Editing a Nanobody Against a Bacterial Cupin

The target is a bacterial cupin type-2 domain-containing protein. Its site spans several strands and neighbouring loops, with both hydrophobic and charged side chains.

Target sequence: MFIFHKETTLEDLGNGVTRRILAHDGKMMAVEVNFEQGAIGPMHNHPHEQLTYVLSGEFEFTIGEEKHVVRAGDTLYKRPNIMHGCVCLKPGTLLDTFTPVREDFLKA

Starting nanobody, 114 residues: DVQLQESGGGLVQAGGSLRLSCAASGSDSKIYHRGWWRQAPGKEREFVARIDDDGDTFLADSVKGRFTISIDSAENTLALQMNRLKPEDTAVYYCFADAGKLYWGQGTQVTVSS

Computed backbone of the complex, before any changes:
């Protein structure tokens, strides 16, 4: 399966955050999330395992009780149900990958 | 759900000061981040300031050195102290809170006259 970026849909989540659902099949999902300065990925948890690769920009992430500033090339692992969130310090983009698929993103 | 109520907006001369307040009510949820965005006429909303639940603060470059964000945890009240105001600071200021979802106030008008 090939998913071409220009054929994906940019979804405005509001408050300086946009999202593109990328490839997803079987047990895996890739999602692009774009942030303006100061925009927030709210603190939350979910049962899905998640890897995040920072494509560009600068973010302060909280994962459980750890807080770190991350930049392009950095990766983050979020175990199932760990509380996590971020704030964007410099505009940028995250590649989020999930297992299993975030079916909640596909409804609507 | 968190309910947010801003106050303290108004008209002020350039070089003057205002203090905005934001009261939070209506939820038992933990608030992880609080802050302010603003929207000037004909412009997109922009980030102004944020304070985290550990007390760390972050300000937009356009307001650094002039604005201070603080929280009175005893009163559960967010404040934005705005000093040396410029006409460019004229906007509707919106309070926000992250409690697992982003909540917004209705906004308060700040007008800076030259």
């Amino acid at each position: 399966m090939f998913i071409f970026h220009k054929e994906t849909t940019l979804e405005d989540l509001g408050n300086g955050v946009t999202r593109r659902i990328l490839a997803h099949d079987g047990k895996m999902m890739a999602v692009e999330v774009n942030f303006e300065q100061g925009a927030i990925g709210p603190m939350h948890n979910h049962p899905h395992e998640q890897l995040t690769y920072v494509l560009s920009g600068e973010f302060e992430f909280t994962i459980g009780e750890e807080k770190h500033v991350v930049r392009a090339g950095d990766t983050l692992y979020k175990r199932p149900n760990i509380m996590h969130g971020c704030v964007c310090l410099k505009p940028g983009t995250l590649l989020d990958t999930f297992t299993p698929v975030r079916e909640d993103f596909l409804k609507a | 759900d968190v309910q947010l109520q801003e106050s303290g907006g108004g008209l002020v001369q350039a070089g003057g000061s205002l203090r905005l307040s934001c009261a939070a009510s209506g939820s038992d949820s933990k608030i992880y981040h609080r802050g302010w965005w603003r929207q000037a006429p004909g412009k997109e909303r922009e980030f102004v300031a944020r304070i985290d639940d550990d007390g760390d603060t972050f300000l937009a470059d356009s307001v650094k050195g002039r604005f201070t964000i603080s929280i009175d945890s005893a009163e559960n009240t967010l404040a934005l102290q705005m000093n040396r105001l410029k006409p460019e600071d004229t906007a509707v200021y919106y309070c926000f809170a992250d409690a697992g979802k982003l909540y917004w106030g209705q906004g308060t008008q700040v007008t800076v006259s030259s």

Numbering runs sequentially along each chain and follows no antibody scheme. The site includes target Gly38, Ile40, Glu60, Lys67, Val87 and Leu89 in strands, and Asn15, Gln37, Pro42 and Met43 in loops. All structures and outcomes are computed, and none is confirmed by experiment. Each variant edits the parent sequence, meaning the best nanobody so far.

Problem: Does Phe58Arg+Asp98Tyr leave predicted binding better or worse than in the parent sequence?

Solution: Far worse. In the parent, CDR2 Phe58 rests against target Leu89, while CDR3 Asp98 touches target Ile40 and Pro42 and hydrogen-bonds to the Met43 backbone. The variant cannot be placed reliably. A bulky tyrosine may disrupt that bond, but either edit could be responsible.

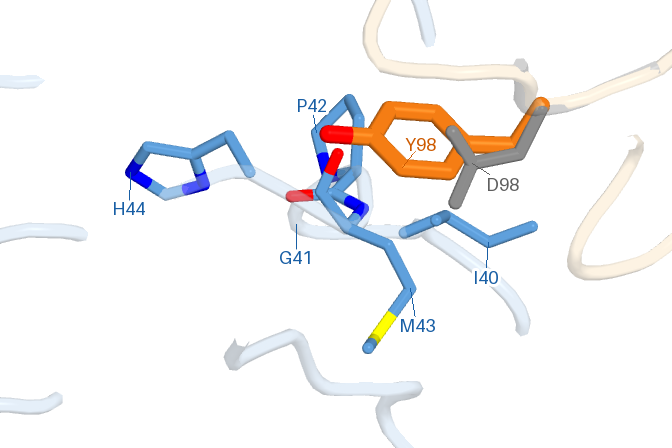
Asp98Tyr overlaid on the parent's pose, with the old side chain gray, the new one orange and target Ile40, Pro42 and Met43 blue. In every panel, a dashed line is a polar contact in that particular model; only those that persist from model to model count as bonds in the text.

Problem: Should Tyr32Val go into the affinity-maturation round?

Solution: No; it is predicted to weaken binding. CDR1 Tyr32 lies against target Met43, and with valine no dependable complex emerges. The short, branched side chain may not reach the methionine.

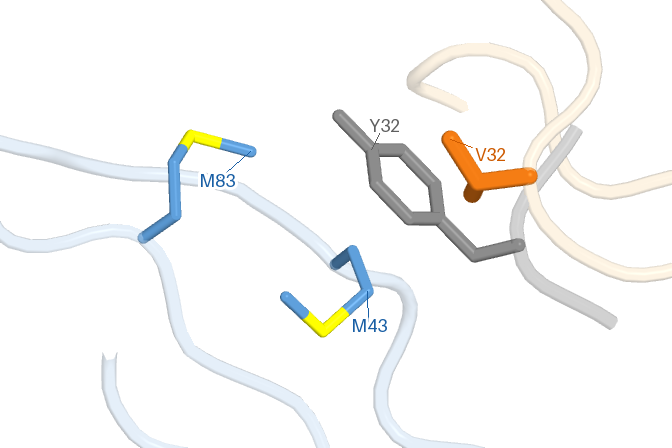
Tyr32Val beside target Met43 and Met83.

Problem: Is the Phe58Gly variant predicted to bind worse than the parent sequence?

Solution: No, better, and it becomes the parent sequence. Phenylalanine's contact with target Leu89 disappears, and glycine makes no lasting contact in its place, so the contacts do not explain the gain.

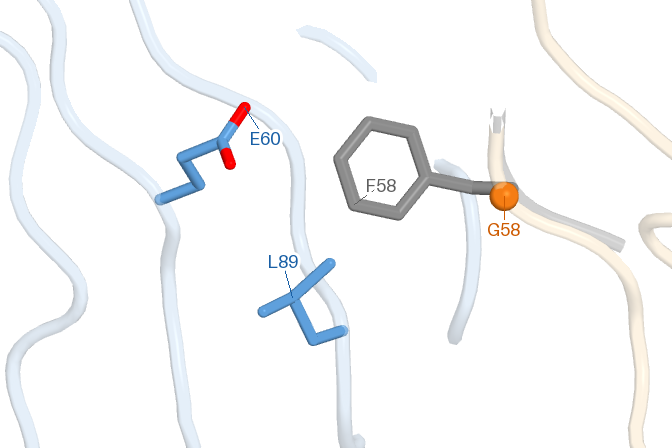
Phe58Gly near target Glu60 and Leu89.

Problem: After Arg34Met+Gly58Phe, is the nanobody expected to bind more or less avidly?

Solution: Far less avidly, in the prediction. The restored Phe58 meets target Leu89 again, while CDR1 position 34 has no persistent target contact with either side chain. Undoing the previous gain probably costs something, and losing Arg34 may matter indirectly.

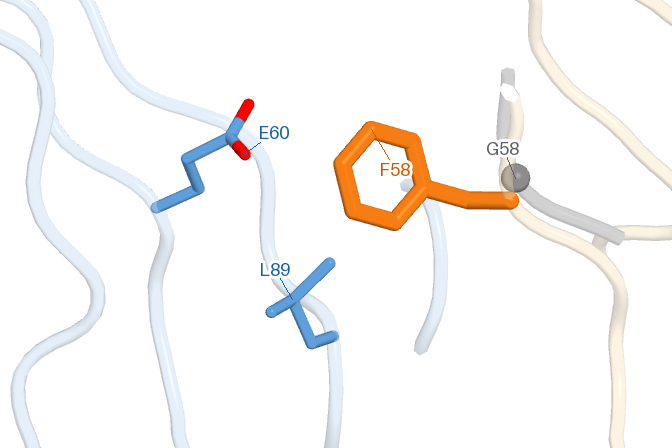
Gly58Phe near target Glu60 and Leu89.

Problem: Which tag fits the predicted binding of Gly58Phe+Asp98Glu: better, worse or tie?

Solution: Better, by a wide margin, and both edits enter the parent sequence. Phe58 regains target Leu89. Like aspartate, Glu98 touches target Ile40 and Pro42 and bonds to the Met43 backbone. This variant differs from the start only by Asp98Glu, so that edit earns the credit. Its extra methylene may let the carboxylate reach the backbone with less strain.

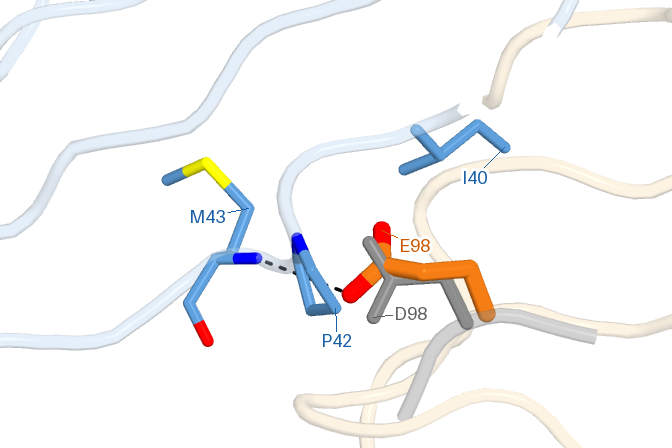
Asp98Glu with target Ile40, Pro42 and Met43.

Problem: Which is predicted to bind more tightly, Phe96Tyr+Glu98Leu or the parent sequence?

Solution: The parent sequence, by far. Its CDR3 Phe96 sits against target Ile40, and the variant yields no trustworthy placement. Tyrosine adds a hydroxyl near a hydrophobic contact, and leucine's side chain cannot make Glu98's hydrogen bond. Either could explain the loss.

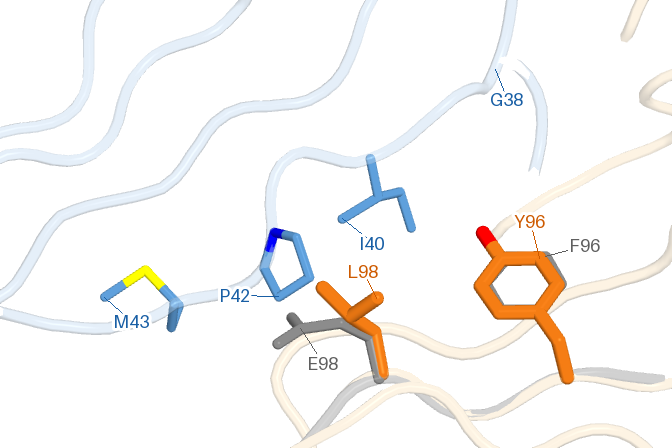
Phe96Tyr+Glu98Leu overlaid on the parent's pose, with target Gly38, Ile40, Pro42 and Met43.

Problem: Does Leu102Thr make modelled binding better or worse?

Solution: Worse. CDR3 Leu102 nestles against target Asn15 and Ile40, whereas threonine only grazes target Asn15 and Pro42. The smaller, more polar side chain probably covers this patch too thinly.

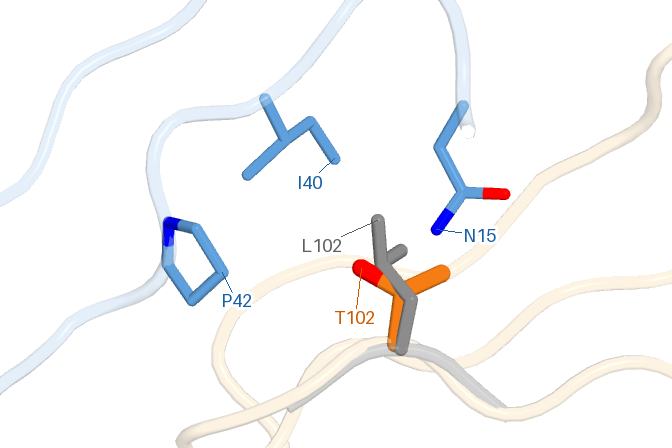
Leu102Thr with target Asn15, Ile40 and Pro42.

Problem: Does Tyr32Trp belong in the affinity-maturation round?

Solution: It is optional; predicted binding is about the same, and the parent sequence keeps tyrosine. Both rings lean on target Met43, so the larger indole seems to fit without adding anything useful.

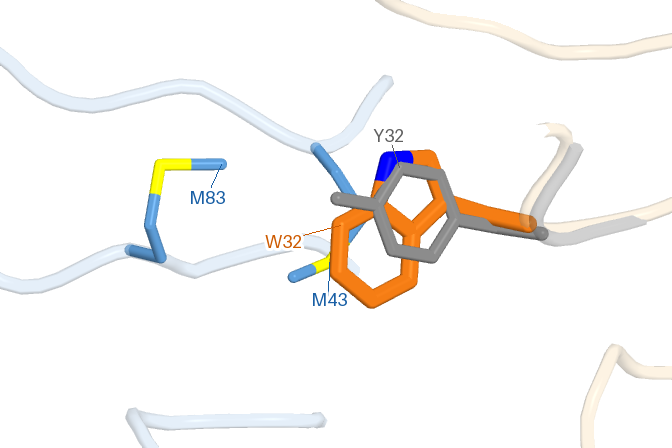
Tyr32Trp beside target Met43 and Met83.

Problem: Is Tyr32His+Phe58Trp predicted to bind worse than the parent sequence?

Solution: Yes, worse. Binder position 32 still meets target Met43, and position 58 still meets target Leu89, so no lost contact explains it. Histidine may be too small and polar a partner for methionine, or tryptophan too bulky at 58; the two effects cannot be separated.

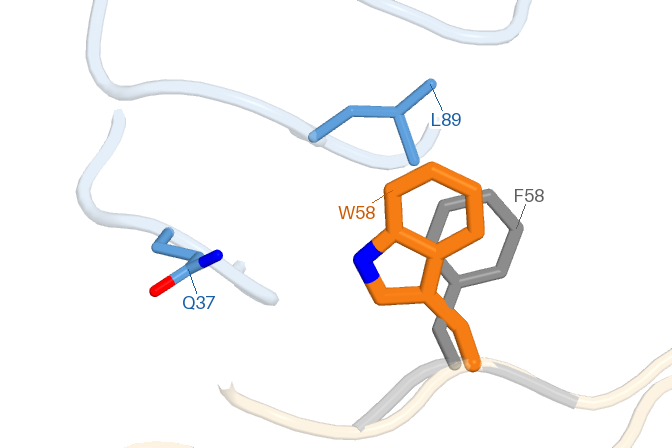
Phe58Trp near target Gln37 and Leu89.

Problem: After Gly100Lys+Leu102Pro, is binding expected to be more or less avid?

Solution: Much less avid, as modelled. In the parent's CDR3, Gly100 brushes target Pro42 and Met43, and Leu102 contacts target Asn15 and Ile40. The variant's position on the target is uncertain. Removing a flexible glycine and adding a rigid proline could each distort the loop.

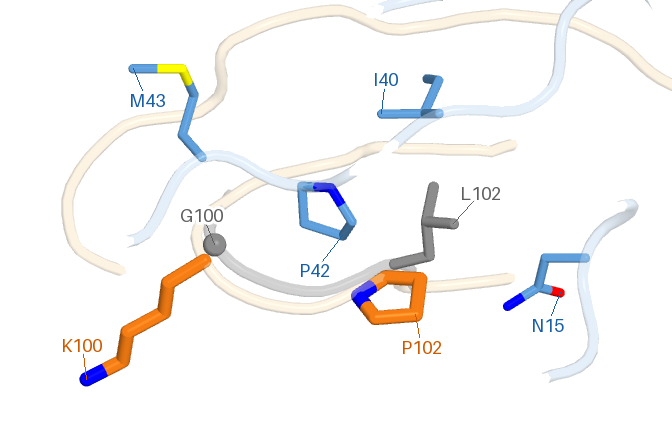
Gly100Lys+Leu102Pro overlaid on the parent's pose, with target Asn15, Ile40, Pro42 and Met43.

Problem: For predicted binding, is Asp54Lys better, worse or a tie?

Solution: Better, and it joins the parent sequence. CDR2 Asp54 gives up a salt bridge to target Lys67, and the new lysine finds no stable partner. Meanwhile binder Arg50 leaves target Val87 and forms a salt bridge with target Glu60, although it also nears the positive Lys67. The gain may come from this new pairing, or from a less negative CDR2 facing Glu60.

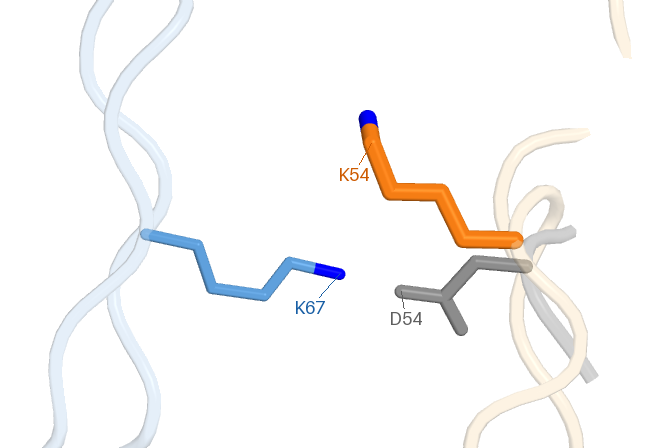
Asp54Lys with target Lys67.

Problem: Between Phe58Val+Glu98Ile and the parent sequence, which has the tighter computed binding?

Solution: The parent sequence, by a large margin. Its Phe58 contacts target Gln37 and Leu89, and its Glu98 bonds to the target's Met43 backbone. The variant settles into no reliable complex. Isoleucine's side chain cannot form that bond, a plausible cause, though valine may contribute.

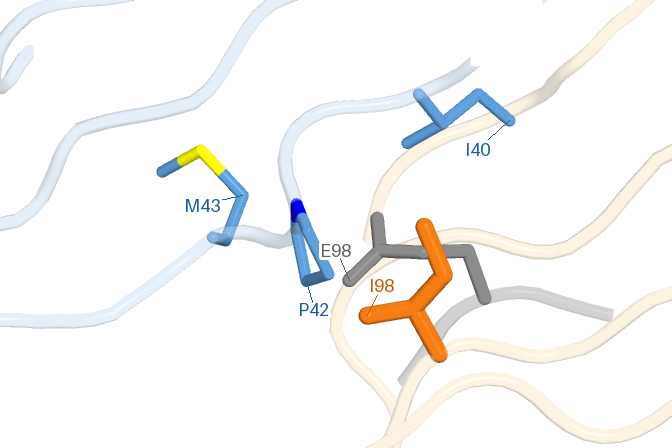
Glu98Ile with target Ile40, Pro42 and Met43.

Problem: Does Tyr32Met leave predicted binding better or worse?

Solution: Worse, although the contact with target Met43 survives. Since tryptophan is tolerated here while valine and methionine are not, a broad aromatic face probably suits this spot better than an aliphatic chain.

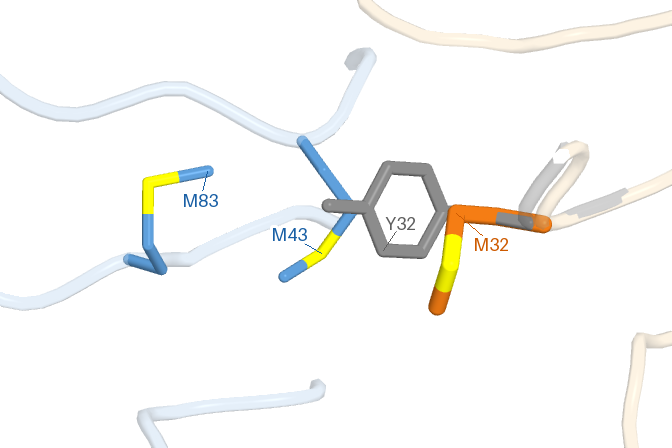
Tyr32Met beside target Met43 and Met83.

Problem: Should Leu102Phe be taken into affinity maturation?

Solution: No; it is predicted to undermine binding severely. In the current parent, Leu102 contacts target Asn15. Phenylalanine also reaches target Ile40 and Pro42, but the nanobody shifts: its framework Trp37 loses target Gly38, and its Arg50 moves away from target Lys67. The ring seems to gain local contact at the expense of the overall fit.

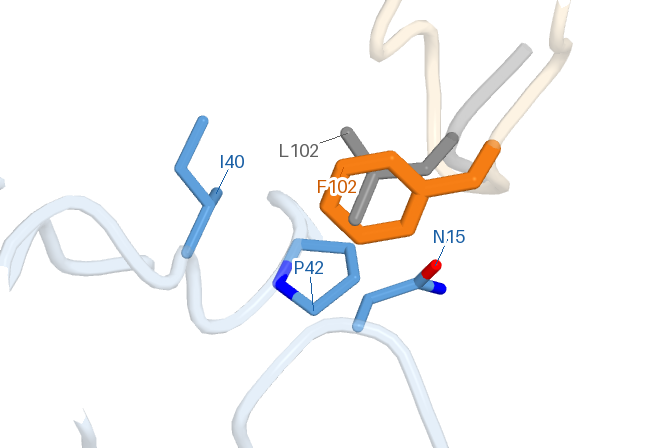
Leu102Phe with target Asn15, Ile40 and Pro42.

Problem: Is Arg50His+Gly100Asp expected to bind worse than the parent sequence?

Solution: Yes, far worse. His50 touches target Gly38 and Ile40 and hydrogen-bonds to the Gly38 backbone, but the salt bridge to target Glu60 is gone. Asp100 skims only target Met43, where glycine also skims Pro42. The lost charge pair, the lost glycine or both may be responsible.

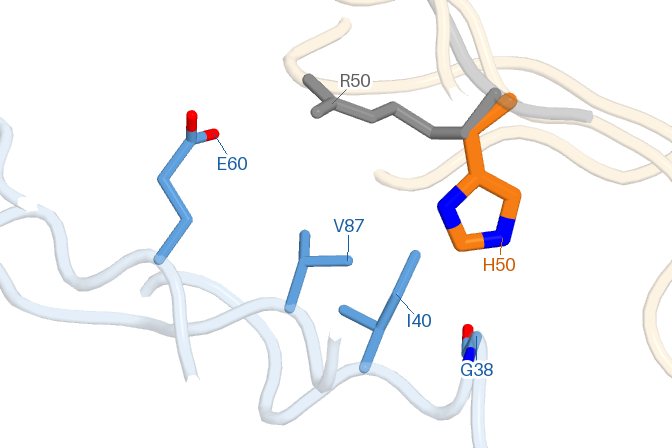
Arg50His among target Gly38, Ile40, Glu60 and Val87.

Problem: Which is modelled to hold the target more tightly, Glu98Asp+Gly100Asp or the parent sequence?

Solution: The parent sequence, by far. Asp98 keeps target Pro42 and the Met43 backbone bond but loses target Ile40, as does binder His33. Asp100 lacks even glycine's light contacts. This fits the earlier preference for glutamate at 98, though Gly100Asp may share the blame.

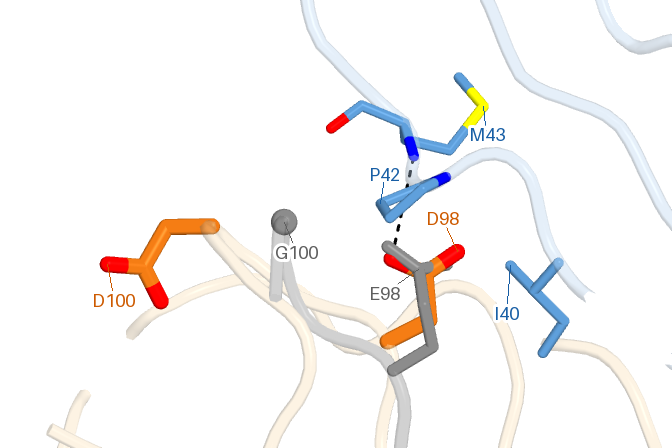
Glu98Asp+Gly100Asp with target Ile40, Pro42 and Met43.

The best design overall is the starting nanobody with Asp54Lys+Asp98Glu. It is predicted to bind far better than the start, through a confidently modelled interface.

Final sequence: DVQLQESGGGLVQAGGSLRLSCAASGSDSKIYHRGWWRQAPGKEREFVARIDDKGDTFLADSVKGRFTISIDSAENTLALQMNRLKPEDTAVYYCFAEAGKLYWGQGTQVTVSS

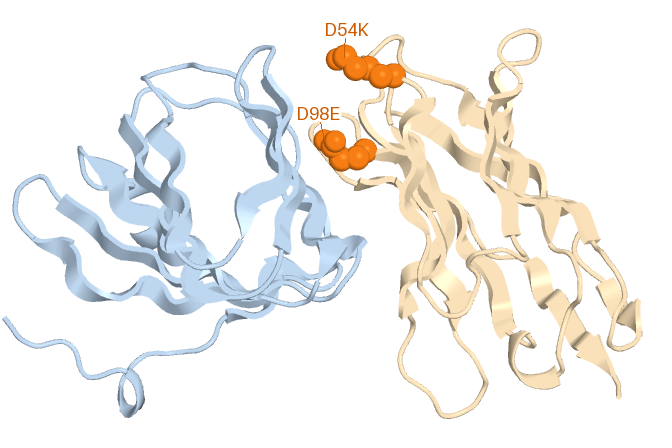
The whole final complex, with the target pale blue, the binder pale orange and the side chains from Asp54Lys+Asp98Glu as orange spheres.

The predictions favor a binder that covers target Ile40, Pro42 and Met43. Glutamate at binder position 98 gives the clearest gain, touching the first two and bonding to the backbone of the third. Binder His33 and Phe96 also meet Ile40, and position 32 does best with tyrosine or tryptophan against Met43. At 102, beside target Asn15, leucine is preferred to both threonine and phenylalanine. Framework Trp37, Phe47 and Trp104, never edited, add contacts around target Gly38, Gln37 and Asn15.

In CDR2, the predictions favor lysine over aspartate at 54, with binder Arg50 paired to target Glu60 and binder Asp52 to target Lys67. Phe58 covers target Leu89 but may be dispensable, since glycine does better in the starting background. The predictions argue against valine or methionine at 32 and a bulky ring at 102. Hydrophobic residues at 98 and charged replacements for Gly100 also look best avoided, although these appear only alongside other edits.